Scientist: The target is a bacterial VOC family protein, possibly just one domain of it, with this sequence: MGRPVVHFEIGCRDKAKTGDFFSRLFDWQIQDAGPAGIIDTASGQGIAGHITALGHEPHNYTMFYVEVEDVQASLDKAVELGGAKVVGPIPIPTGTFAWFKDPEGNVIGLVKTNN

The starting design is a minibinder of 71 residues: SEARLALAKAIALILDAAVAFRKYRRAEGAGGASRRERRERKREFRREFRKIMREIERMLELYRELREAEQ

A model of the two together, with the target as the first chain:
């Protein structure tokens, strides 16, 4: 069975400017979270996301997170298929997450939520 | 590197904050709660959200320090 995309991330340098842009363009509601803005699209459908302004490089990117049952197993398979681990698995209070690159170098997130 | 790990932990905490916020918004949208119940839920959310935000800021401070030390 296919695994869902459950979250998206937008990297930037200027959280306020980027947040204002998307709020005006798409009527997204953005909750201030320090160096991040938590996005609720307020559409009643689709997925949620966040804006990230951590001072890291590259600062400008978009990526998404796929929910899986076993983050380590998915990372191992990604490497076997020609990708590469970037970081993780990292345990968090609500689950586990990781990043990997596909063979073209696109960074994709993995997440498992504890139910 | 330690700097990369600190950065990743900050992003992990942002994901935690997003989950907490989404849970709160879904509960508010479901309806059926009294005014008192909604106020209590909002207060609990704010408390938990602030805790996560403090940890994000701490991890970013650590990231900045580690990044500077690596220069």
């Amino acid at each position: 069975m296919g695994r869902p995309v459950v979250h998206f991330e937008i990297g930037c340098r200027d959280k306020a400017k980027t947040g204002d842009f998307f709020s005006r363009l798409f009527d997204w509601q953005i909750q201030d979270a320090g160096p991040a803005g938590i996005i609720d699209t307020a559409s009643g459908q689709g997925i949620a996301g966040h804006i990230t302004a951590l001072g890291h490089e590259p600062h400008n990117y978009t990526m998404f997170y796929v929910e899986v049952e076993d983050v380590q197993a998915s990372l191992d398979k990604a490497v076997e298929l020609g990708g590469a681990k970037v970081v993780g698995p990292i345990p968090i209070p609500t689950g586990t997450f990781a990043w990997f690159k596909d063979p073209e170098g696109n960074v994709i997130g993995l997440v498992k939520t504890n139910n | 590197s330690e700097a990369r790990l600190a950065l990743a932990k900050a992003i992990a905490l942002i994901l935690d904050a997003a989950v907490a916020f989404r849970k709160y918004r879904r509960a508010e949208g479901a309806g059926g709660a009294s005014r008192r119940e909604r106020r209590e839920r909002k207060r609990e959310f704010r408390r938990e959200f602030r805790k996560i935000m403090r940890e994000i800021e701490r991890m970013l401070e650590l990231y900045r320090e580690l990044r500077e030390a690596e220069q």

What does the site look like?

Colleague: Every structure and effect I describe rests on a computed prediction, not a measurement. The binder lays two helices across the target's strands and loops. On helix 1, binder I11, I14 and L15 cover a largely hydrophobic surface that includes target L54, Y65, F97 and W99, while binder A18 and F21 meet target I38. Helix 2 runs past target Q31, A33 and P35.

Scientist: What comes of the first trial, R to L at position 4 of the binder?

Colleague: The substitution is predicted to be beneficial, and it is carried forward. Near the start of helix 1, the arginine only grazes target V86. Leucine lightly touches both V86 and W99 of the target, and binder L5 now rests against target I90. A nonpolar side chain probably suits this hydrophobic edge better than a charged one.

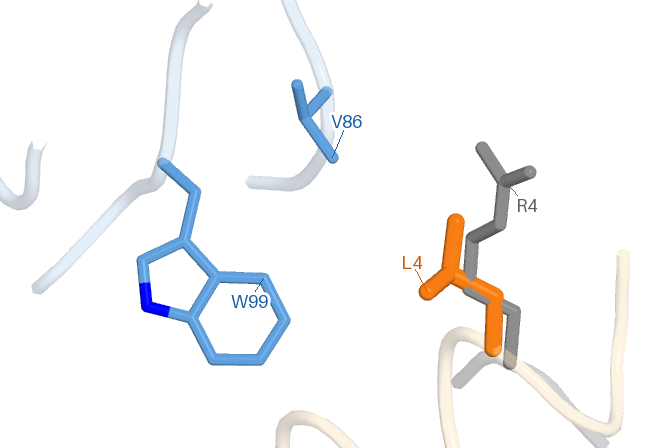
R to L at position 4, with the old side chain in gray, the new one in orange, and target V86 and W99 in blue. Each close-up shows one of several predicted models, with close polar atoms joined by dashes; the text counts only contacts that most of the models share.

Scientist: What about A to G at position 12 with G to R at position 29?

Colleague: Together they are predicted to stabilize the complex, so both join the best design so far. Both lie in helix 1. Binder A12 sits against target F97, whereas glycine only brushes target I92 and F97. Position 29 goes from having no lasting contact to forming a salt bridge with target D40. That charge pair is a plausible source of the gain, but neither substitution is tested alone.

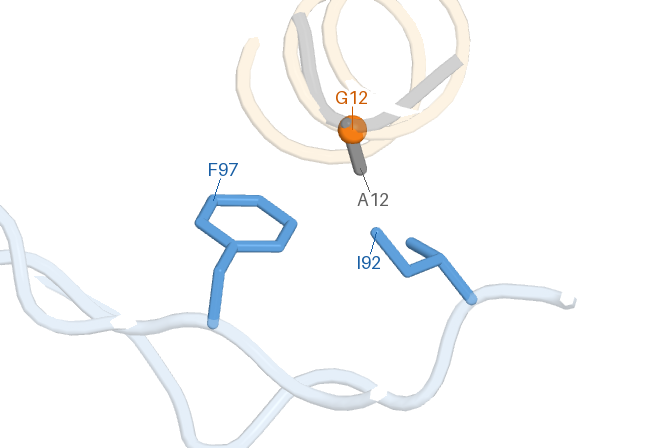
A to G at position 12, beside target I92 and F97.

Scientist: And I to M at position 11?

Colleague: That is predicted to be neutral, and isoleucine stays. This helix 1 residue lies against target L54 and W99. Methionine keeps both and also reaches target H56, to no evident advantage. Either hydrophobic side chain seems to fill the space adequately.

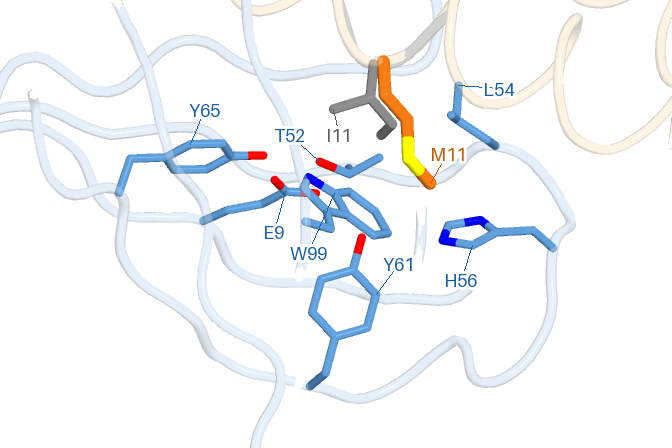
I to M at position 11, among target residues including L54, H56 and W99.

Scientist: How does the design fare with A to F at position 8 and M to V at position 53?

Colleague: A large stabilization is predicted, and both are kept. On helix 1, binder A8 touches target V87 and W99. Phenylalanine adds target F97, while binder A10 gains contact with target L54 and binder I11 with target F97. On helix 2, position 53 meets target A33 as either residue. The contacts suggest that the ring fills an aromatic hollow that alanine leaves partly empty, though the valine's share cannot be separated out.

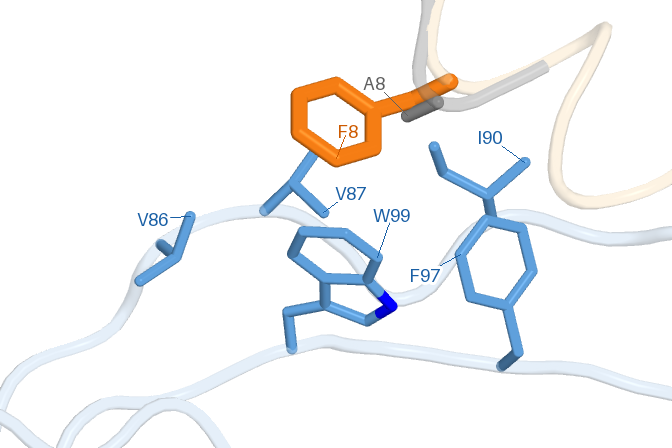
A to F at position 8, with target V87, F97 and W99 among the surrounding residues.

Scientist: What does D to H at position 16 do?

Colleague: Its predicted effect is neutral, so aspartate remains. From helix 1, binder D16 lies against target loop residues P93 and T94 and hydrogen bonds to both the backbone and side chain of that threonine. Histidine touches the same residues without those bonds. They may be worth little on balance, since polar groups give up bonds to water to form them.

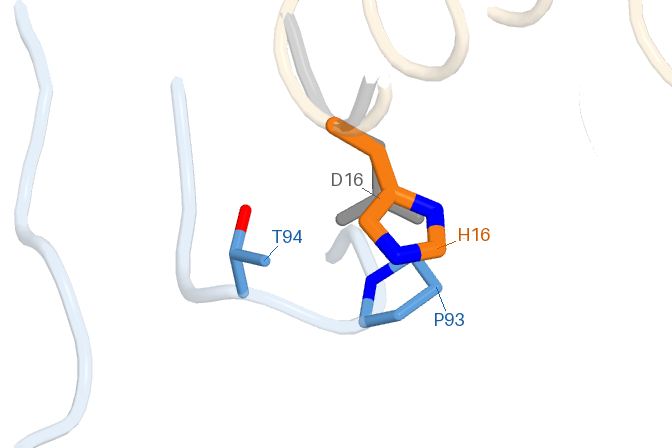
D to H at position 16, next to target P93 and T94.

Scientist: Take A to I at position 18 with R to S at position 22.

Colleague: The pair is predicted to be strongly deleterious and is dropped. Both sit on helix 1. Binder A18 rests on target I38, and isoleucine extends to target H7 and H50 as well. Binder R22 hydrogen bonds to target H7 and leans on target A48, while serine holds no contact. Crowding by the branched isoleucine or loss of the arginine could be responsible, and this trial alone cannot say which.

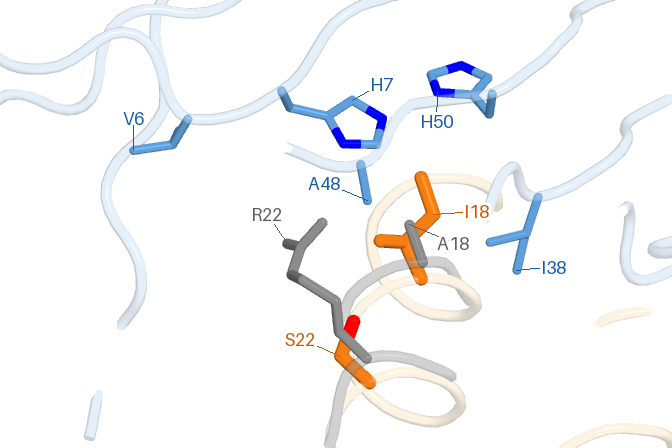
A to I at position 18 and R to S at position 22, near target H7, I38, A48 and H50.

Scientist: What happens with F to M at position 8 and G to Y at position 12?

Colleague: They are predicted to destabilize the complex greatly, and neither is kept. Methionine retains target V87 but loses target F97 and W99. Tyrosine, a helical turn along, presses on target I92, P93 and F97, and binder D16 loses its packing and backbone hydrogen bond with target T94. The bulky tyrosine may push that loop away just as the aromatic hollow loses its ring.

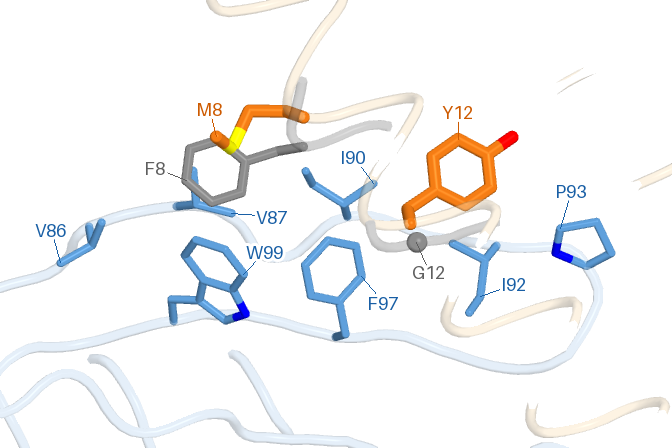
F to M at position 8 and G to Y at position 12, with target residues including V87, I92, P93, F97 and W99.

Scientist: And F to L at position 21 together with Y to N at position 63?

Colleague: This variant is predicted to be deleterious, so the best design so far stands. On helix 1, binder F21 spans target Q31, I38 and D40, and leucine no longer reaches the aspartate. On helix 2, binder Y63 skims target L54, G55 and H56, which asparagine does not. Binder A10 also parts from target L54, and binder R67 loses its hydrogen bond to the backbone of target G55. Either ring might be helping to seat the binder.

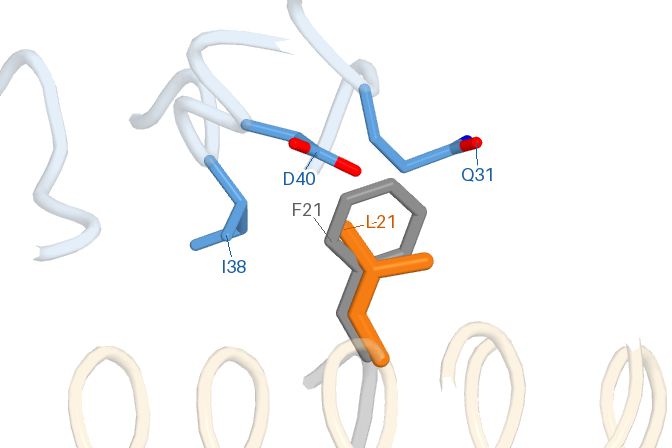
F to L at position 21, facing target Q31, I38 and D40.

Scientist: How about R to M at position 25?

Colleague: Little change is predicted, and arginine is retained. Binder R25, on helix 1, makes a hydrogen bond to target Q29 and a salt bridge with target D40, whereas methionine has only a glancing contact with that aspartate. These polar links look dispensable here, perhaps because binder R29 also pairs with target D40.

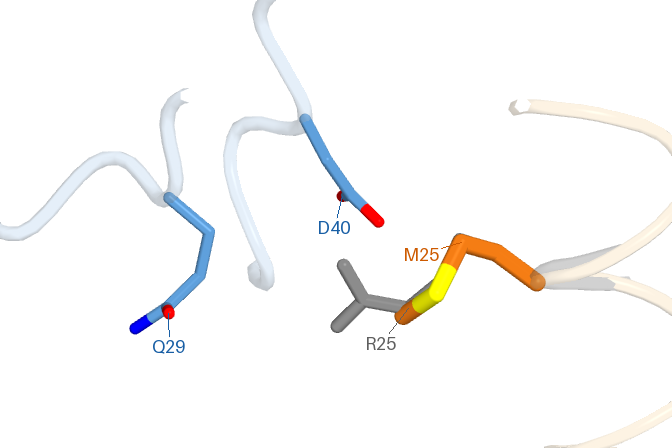
R to M at position 25, alongside target Q29 and D40.

Scientist: What follows from A to F at position 10 and L to F at position 15?

Colleague: The prediction is a severe destabilization, and both helix 1 substitutions are discarded. Binder F10 keeps alanine's contact with target L54 and adds target P35. Binder L15 fits against target H50, Y65 and F97, while phenylalanine there meets target H7, Y65 and I92. Binder A17 gains target I38, but binder F8 loses target F97 and binder L60 loses target L54. The added bulk seems to disturb an already close fit.

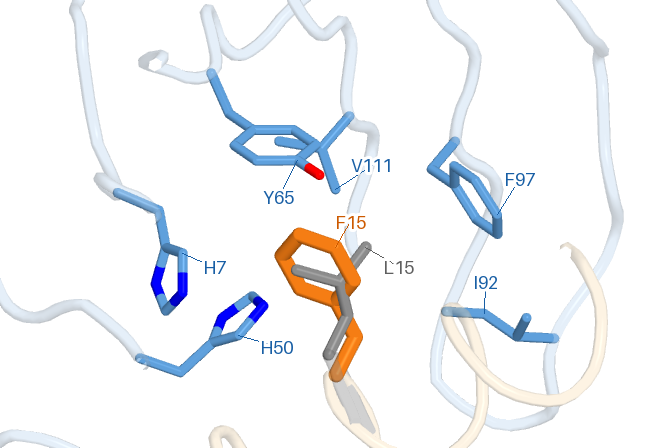
L to F at position 15, surrounded by target H7, H50, Y65, I92, F97 and V111.

Scientist: What is the effect of R to A at position 22?

Colleague: It is predicted to be neutral, and the design keeps R22. Alanine gives up the hydrogen bond to target H7 and the contact with target A48 at no apparent cost. This suggests that isoleucine at position 18 is the main problem in the earlier pair, although serine and alanine need not behave identically.

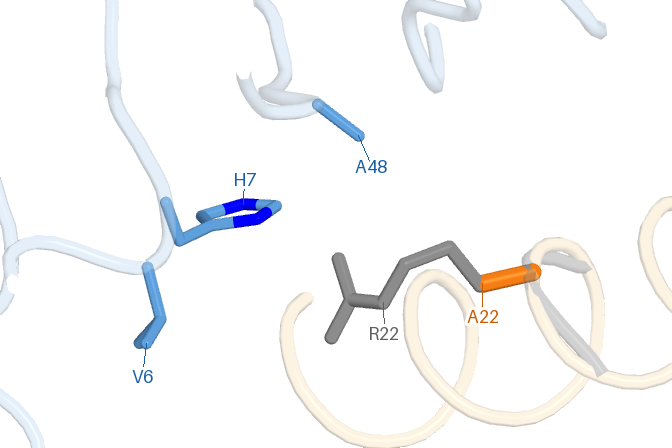
R to A at position 22, close to target V6, H7 and A48.

Scientist: Then what of A to L at position 18 with F to S at position 49?

Colleague: That combination is predicted to be highly deleterious and is not adopted. Leucine keeps target I38 and reaches target H7. On helix 2, binder F49 covers target Q31, A33 and I38, but serine scarcely reaches the glutamine, which binder F45 now contacts. Both variants that enlarge position 18 fare badly, consistent with a tight space, though losing the ring at 49 may matter too.

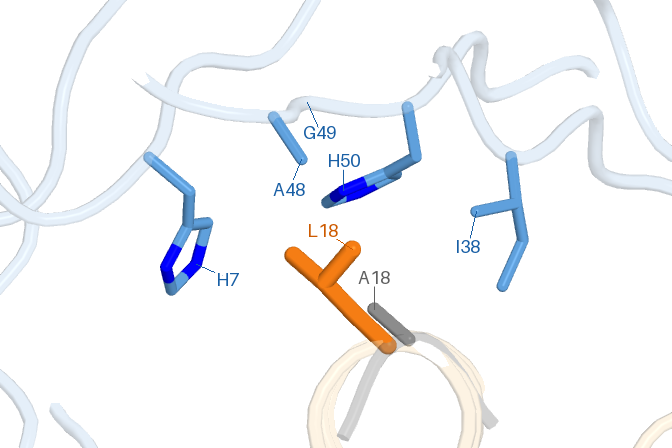
A to L at position 18, with nearby target residues including H7, I38 and H50.

Scientist: How do F to L at position 49 and I to V at position 56 turn out?

Colleague: They are predicted to destabilize the complex, so neither is carried forward. Both shrink side chains on helix 2. Leucine holds target Q31 but loses target A33 and I38, while valine touches target P35 as isoleucine does. Binder F45 picks up target Q31, but binder A10 loses target L54 and binder A18 loses target I38. Trimming both positions may loosen the packing of helix 1 as well.

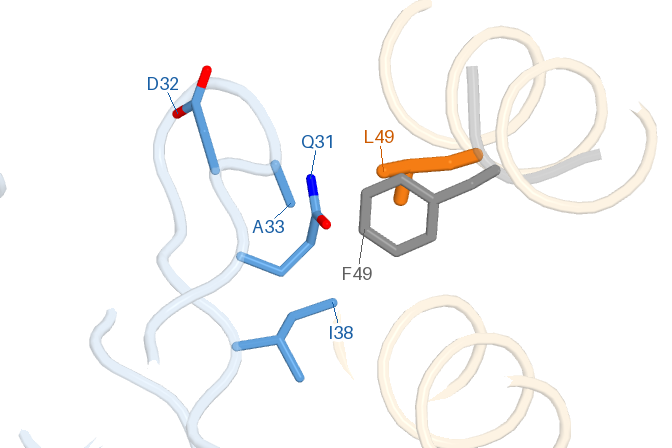
F to L at position 49, opposite target Q31, D32, A33 and I38.

Scientist: And if F to L at position 49 comes with L to V at position 60?

Colleague: Then the result is predicted to be neutral, and the best design so far is unchanged. Binder L49 again keeps only target Q31. Further along helix 2, binder L60 sits against target P35 and L54, which valine hardly reaches. Binder F45 gains target Q31 and binder Y63 gains target H56, while binder A10 loses target L54. Leucine at 49 can therefore be tolerated, so the previous loss may stem from valine at 56 or from that particular pairing.

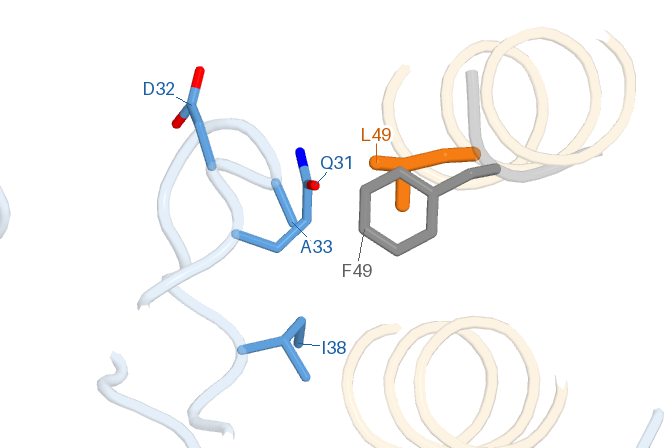
F to L at position 49, shown with target Q31, D32, A33 and I38.

Scientist: What about F to S at position 8 and I to R at position 56?

Colleague: A strongly deleterious effect is predicted, and both are rejected. Serine touches target I90 in place of target V87, F97 and W99. Arginine stays against target P35 and adds a hydrogen bond to target T52, but binder A10 and I14 both lose target L54. A small polar residue probably serves the aromatic hollow poorly, though the new charge at 56 could also contribute.

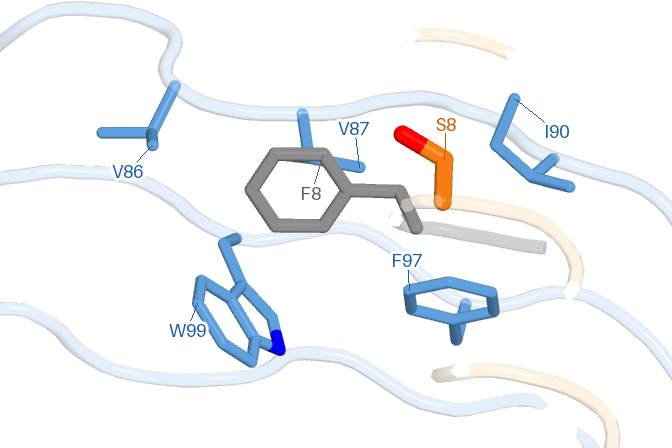
F to S at position 8, amid target V86, V87, I90, F97 and W99.

Scientist: How does A to S at position 10 compare?

Colleague: It is predicted to be neutral, and alanine stays. Either small side chain on helix 1 rests against target L54. Binder F8 loses its contact with target F97, without a noticeable penalty.

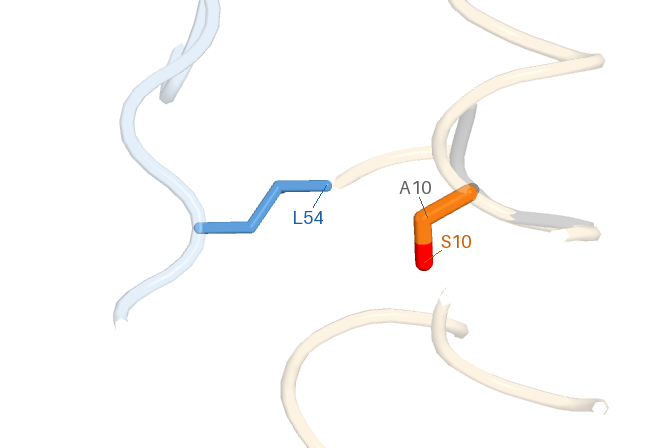
A to S at position 10, beside target L54.

Scientist: Which design ranks best overall?

Colleague: The one carrying L4, F8, G12, R29 and V53. It is predicted to form a far more stable complex than the starting design, with a confidently modelled interface. Its sequence is: SEALLALFKAIGLILDAAVAFRKYRRAERAGGASRRERRERKREFRREFRKIVREIERMLELYRELREAEQ

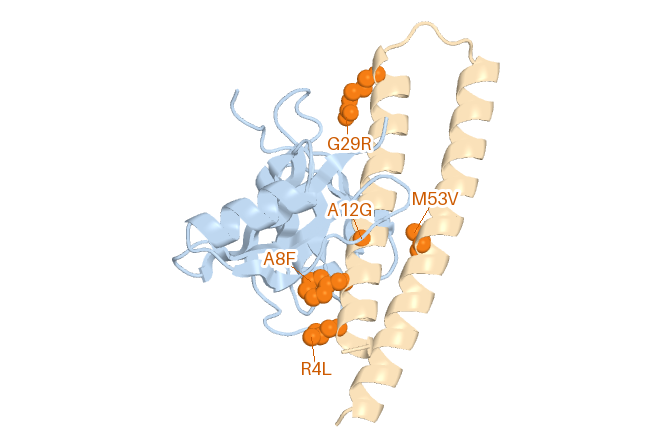
The whole final complex, with the target in pale blue, the binder in pale orange, and side chains that differ from the start as orange spheres.

Scientist: So what does this target want from a binder?

Colleague: The predictions favor a closely fitted hydrophobic face on helix 1. That means phenylalanine at binder position 8 against target V87, F97 and W99, medium nonpolar side chains at 11, 14 and 15, and leucine over arginine at 4. They also favor keeping the binder's rings at 21 and 63, and hydrophobic residues at 49, 53 and 56 along target Q31, A33 and P35. Arginine at binder position 29 may help by pairing with target D40, whereas the polar contacts from binder 16, 22 and 25 can each be given up individually.

The predictions argue against bulk at binder positions 12 and 18, phenylalanines at 10 and 15 together, shrinking 49 and 56 together, and removing the ring at 8. Those warnings all come from paired substitutions, so the blame on any one position is an inference. Overall, the favored binder puts a ring into the aromatic hollow and keeps side chains small where the helix already lies close to the target.